A tryptophan on one of the target's helices is the landmark of the site we are looking at today. It belongs to the molybdate transport system regulatory protein from Pseudomonadota, and our binder is a nanobody of 119 residues. Every structure and outcome here is computed, with a model's assessment of the interface standing in for an assay.

Here is the target: MPDHPRLTPRLRLKLDQDIALGPGKAQLLEAIADSHSISAAAKHLGMSYRRAWLLVDTMNQCFRNPLVQTATGGRQGGGAELSELGHHVLGLYRRYEQRLLNCPELGELEQLIQPGSSDTLHKTQTE

And here is the starting nanobody: EVQLVESGGGVVQPGGSLRLSCAASGFSISNYAMYWYRQAAGIERELIASIARLGFANYVDSVKGRFTISRDNSENTMYLQMNSLRAEDTGLYYCAAERLRGDVTTEYWGQGTLVTVSS

I number each chain sequentially, without an antibody scheme. Our tryptophan is target Trp53, and its helical neighbours include Tyr49, Arg50, Leu54, Asp57 and Gln61. The nanobody meets this surface with its three CDR loops and part of its framework, while CDR3 also reaches target loop residues Arg12 and Gln17. We compare each design with the current lead, which at first is the starting sequence.

We begin in the binder's CDR2 with Ala52→Leu. The alanine's methyl group rests against target Trp53 and Asp57. This design is expected to be a weaker binder. The model cannot place it with confidence, so we have no new contacts to read, but leucine is probably too large for the space.

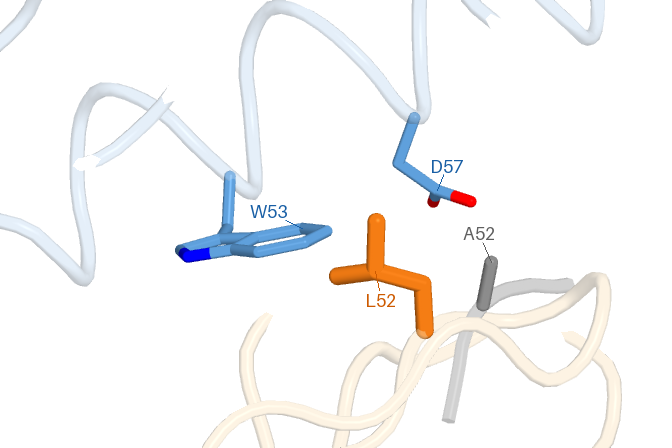
Ala52→Leu is shown with the old side chain in gray, the new one in orange, and target Trp53 and Asp57 in blue. Throughout, dashed lines are the polar contacts of just the one model drawn; the text counts only contacts that most of the models share.

Over in CDR3, Asp103→Ser replaces an aspartate that forms a salt bridge with target Arg12. Predicted affinity falls. The pose is uncertain, and although serine cannot keep the bridge, one substitution does not tell us that charge is the reason.

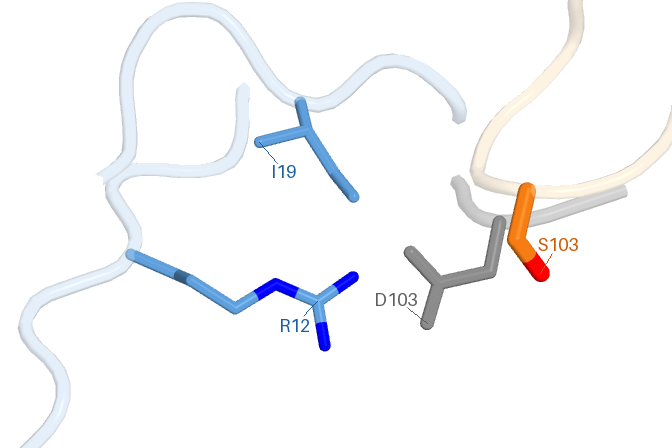
Asp103→Ser appears beside target Arg12 and Ile19.

Now take Glu98→Tyr, also in CDR3. The glutamate lies against target Arg50 and Leu54 and pairs its charge with the arginine. The result is a large predicted loss, with no dependable pose. Target Arg50 also touches binder Tyr35, Tyr37 and Glu107, so a bulky, neutral ring may both remove a salt bridge and disturb a crowded cluster.

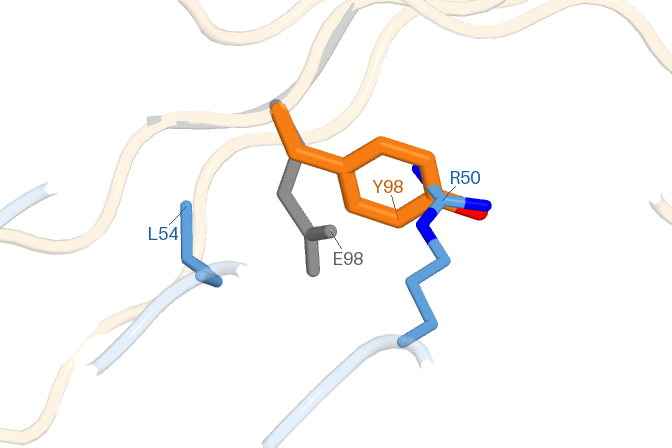
Glu98→Tyr is laid onto the earlier design's pose, with target Arg50 and Leu54.

Arg53→Ile returns us to CDR2. This binder arginine touches target Asp57 and Gln61, holding the aspartate through both a salt bridge and a backbone hydrogen bond. By the model, the variant is less likely to bind. Its geometry is unresolved, but a short hydrocarbon is presumably a poor partner for that acidic, polar patch.

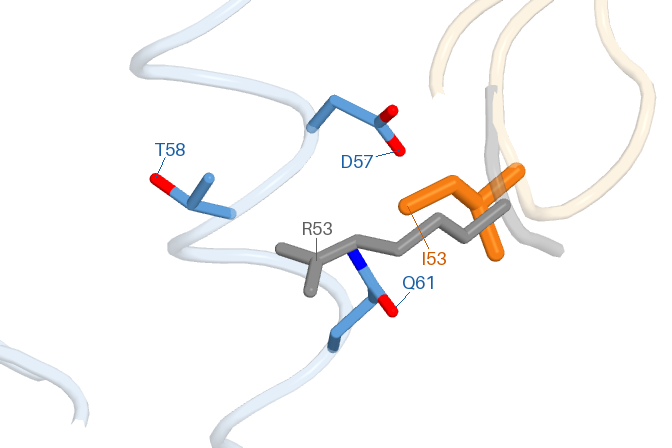
Arg53→Ile is drawn with target Asp57, Thr58 and Gln61.

With Asp103→Trp, we put a large aromatic ring where the binder had its salt bridge to target Arg12. The change is expected to hurt. No reliable structure emerges, so I can only suggest that the ring fits this spot badly.

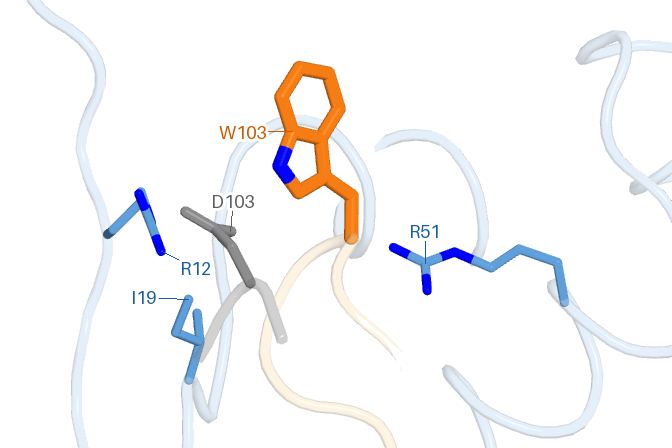
Asp103→Trp is overlaid on the earlier design's pose, near target Arg12, Ile19 and Arg51.

Next door in CDR3 comes Gly102→Ile. The glycine's backbone forms a hydrogen bond with the backbone of target Gln17. Here predicted affinity falls steeply, and the model settles on no clear arrangement. Glycine allows backbone angles and close approaches that a branched residue resists, and the loop may need that freedom to make its bond.

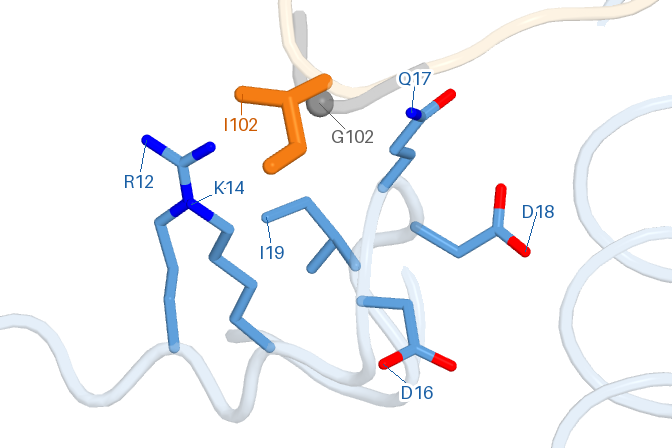
Gly102→Ile is shown among target residues including Arg12, Gln17, Asp18 and Ile19.

What about Leu100→Phe? This CDR3 leucine makes a hydrophobic contact with the target's Leu54. The design is expected to be a much weaker binder. We lack a trustworthy pose, but since both side chains are hydrophobic, the ring's size and flat shape are the likely trouble.

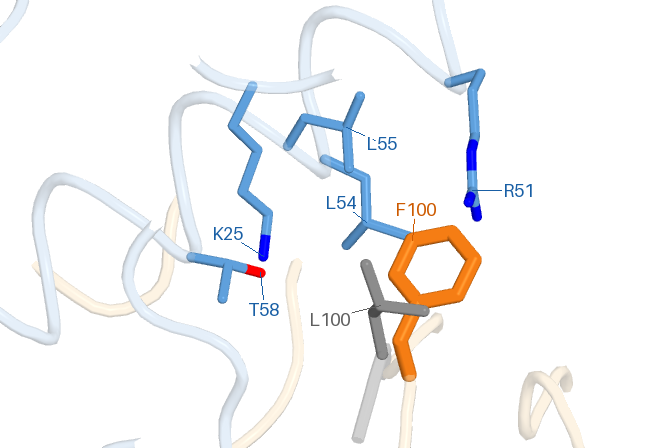
Leu100→Phe is placed on the earlier design's pose, with target residues including Arg51, Leu54, Leu55 and Thr58.

Asp103→Lys reverses the charge of the binder residue paired with target Arg12. Predicted binding is about the same, and the starting sequence remains the current lead. The lysine puts its positive charge near the arginine, which ought to be unfavorable, yet it fares better than serine or tryptophan. The contacts do not explain this, though it suggests that the salt bridge itself is dispensable.

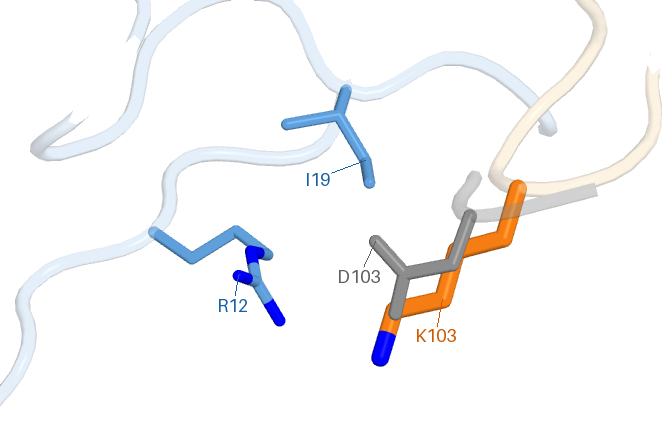
Asp103→Lys appears with target Arg12 and Ile19.

Now consider the binder's own position 54, in CDR2, and Leu54→Asn. The leucine leans on target Gln61. We get a predicted gain, and this design becomes the current lead. The asparagine only grazes target Asn60, Gln61 and Pro66, so no strong new contact accounts for it. A small amide may simply suit this largely polar patch better than a greasy side chain.

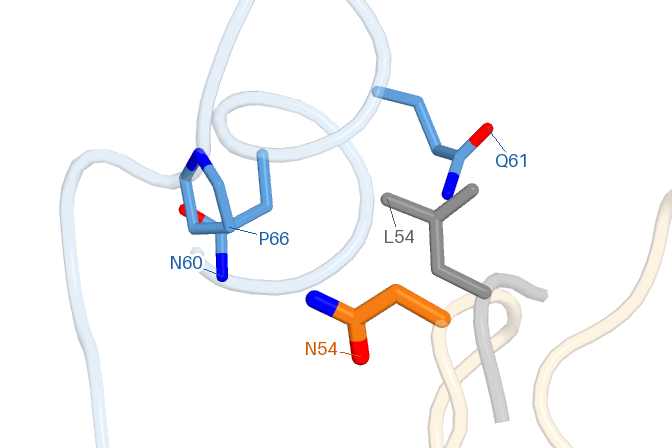
Leu54→Asn is drawn beside target Asn60, Gln61 and Pro66.

On that background we try Asn58→Pro. This CDR2 asparagine forms a hydrogen bond with target Tyr49 and sits against both Tyr49 and Trp53. The model makes this design far less likely to bind. Proline still touches the tryptophan but loses the tyrosine altogether. That loss is a plausible cause, perhaps compounded by proline's constraint on the backbone.

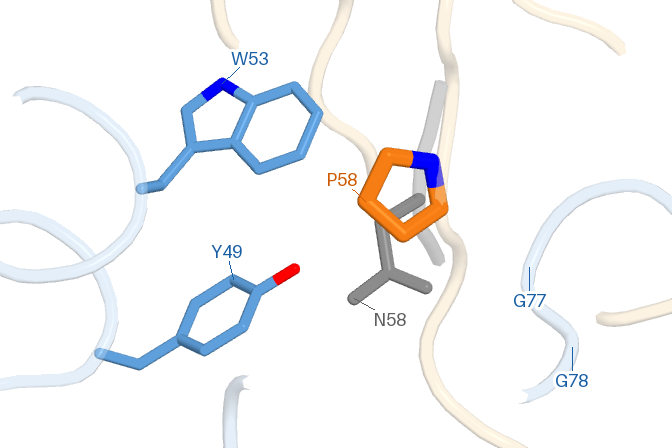
Asn58→Pro is shown with target Tyr49, Trp53, Gly77 and Gly78.

Arg53→Val revisits the binder arginine that bridges to target Asp57 and lies along Gln61. This change is expected to hurt badly. Valine keeps the backbone hydrogen bond and touches both residues, and binder Leu100 even picks up a contact with target Thr58, but the salt bridge is gone. Taken with the isoleucine result, that points to a need for arginine's charge and reach.

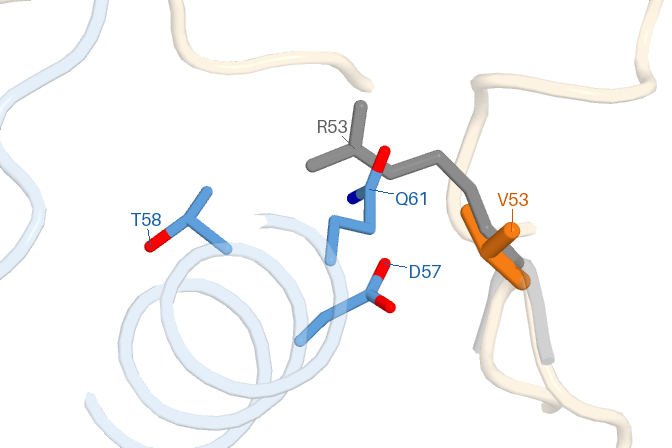
Arg53→Val appears alongside target Asp57, Thr58 and Gln61.

In CDR1, Tyr35→Arg replaces a ring that nestles against target Arg50 and Trp53. A large predicted loss follows. The model offers no firm placement, but I suspect we have given up aromatic packing while bringing a positive charge close to the target's arginine.

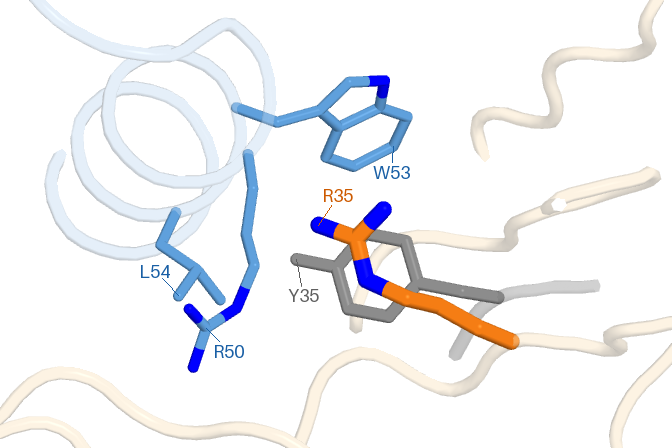
Tyr35→Arg is drawn with target Arg50, Trp53 and Leu54.

Back in CDR2, we come to Phe56→Met. The phenylalanine contacts target Ile38, Trp53, Gln69 and Thr70. Predicted affinity rises, so Met56 joins Asn54 in the current lead. Methionine keeps those partners except Ile38, and elsewhere binder Lys64 now meets target Gly77. A flexible chain may settle beside the tryptophan more easily than a rigid ring does.

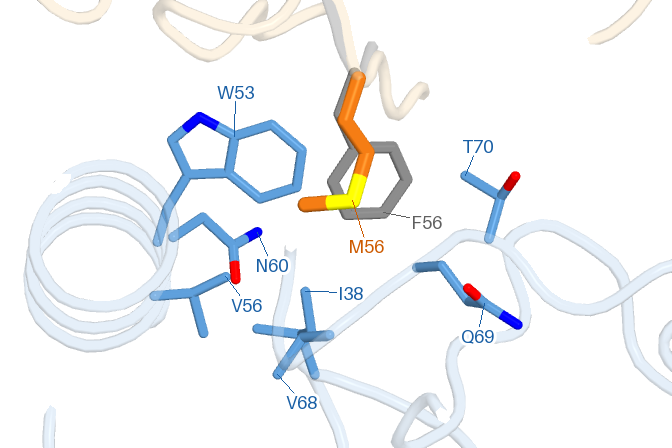
Phe56→Met is shown among target residues including Ile38, Trp53, Gln69 and Thr70.

At the base of CDR3, Ala96→Val enlarges a residue that just brushes target Arg50. Expected binding holds roughly steady, and we do not carry the change forward. Valine's contact with the arginine is equally faint. Binder Lys64 loses its packing and hydrogen bond to the backbone of target Gly77, which hints that this contact matters little.

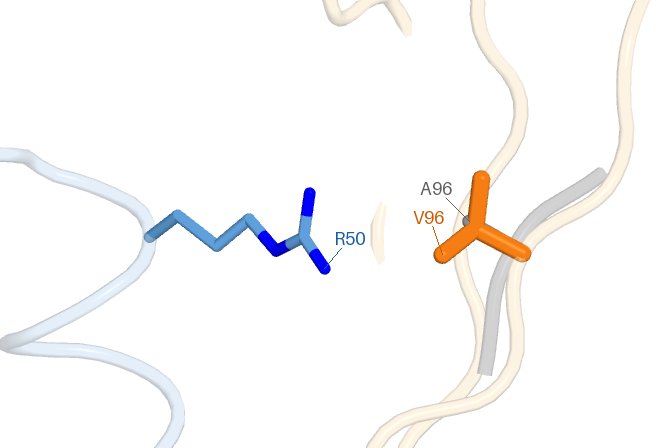
Ala96→Val appears next to target Arg50.

Asn58→Glu puts a longer, charged side chain at the CDR2 position that bonds to target Tyr49 and rests on Tyr49 and Trp53. This design is expected to be a stronger binder, and it becomes the current lead. Glutamate keeps the hydrogen bond and the tryptophan contact and also reaches target Ile38, although it no longer packs against the tyrosine, and binder Lys64 again lets go of target Gly77. The likely benefit is extra reach with the hydrogen bond preserved, which also fits proline's poor showing.

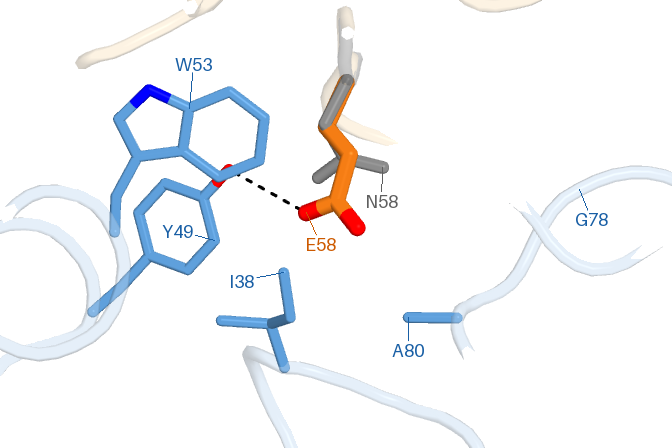
Asn58→Glu is drawn with target residues including Ile38, Tyr49 and Trp53.

That design is our best overall. It carries Leu54→Asn, Phe56→Met and Asn58→Glu, all in CDR2, has a confidently modelled interface, and is expected to be a much stronger binder than the start.

Here is its sequence: EVQLVESGGGVVQPGGSLRLSCAASGFSISNYAMYWYRQAAGIERELIASIARNGMAEYVDSVKGRFTISRDNSENTMYLQMNSLRAEDTGLYYCAAERLRGDVTTEYWGQGTLVTVSS

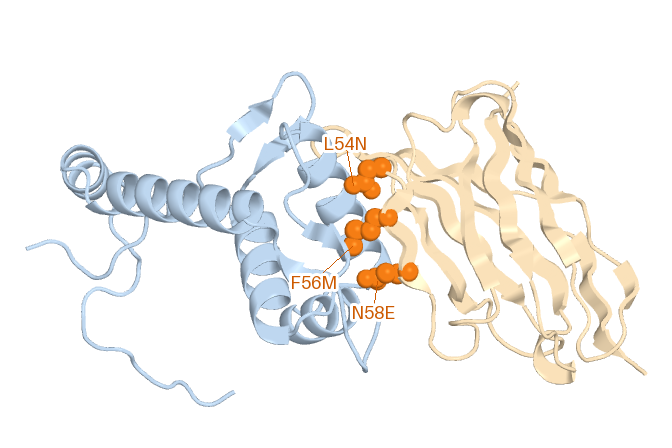
The whole final complex shows the target in pale blue, the binder in pale orange, and the side chains that differ from the start as orange spheres.

So what does this target want from a binder? Around target Trp53, the predictions favor a close fit: an aromatic Tyr35, a small Ala52, a flexible Met56, and a Glu58 that can also hydrogen-bond to target Tyr49. They favor opposite charges facing the helix, with binder Glu98 at target Arg50 and binder Arg53 at target Asp57. Binder Tyr37 and Glu107 also engage Arg50, and binder Leu47 and Ser50 meet Tyr49, though none of these is varied here. Near target Gln61, a small polar residue is preferred to leucine at binder position 54. In CDR3, the model favors leucine at 100 against target Leu54, and glycine at 102 for the backbone bond to target Gln17.

The same predictions argue against added bulk at binder positions 52, 100 and 102, tyrosine at 98, branched hydrophobic residues at 53, arginine at 35 and proline at 58. Binder position 103 accepts aspartate or lysine better than serine or tryptophan, so do not assume that every modelled salt bridge is one the design depends on.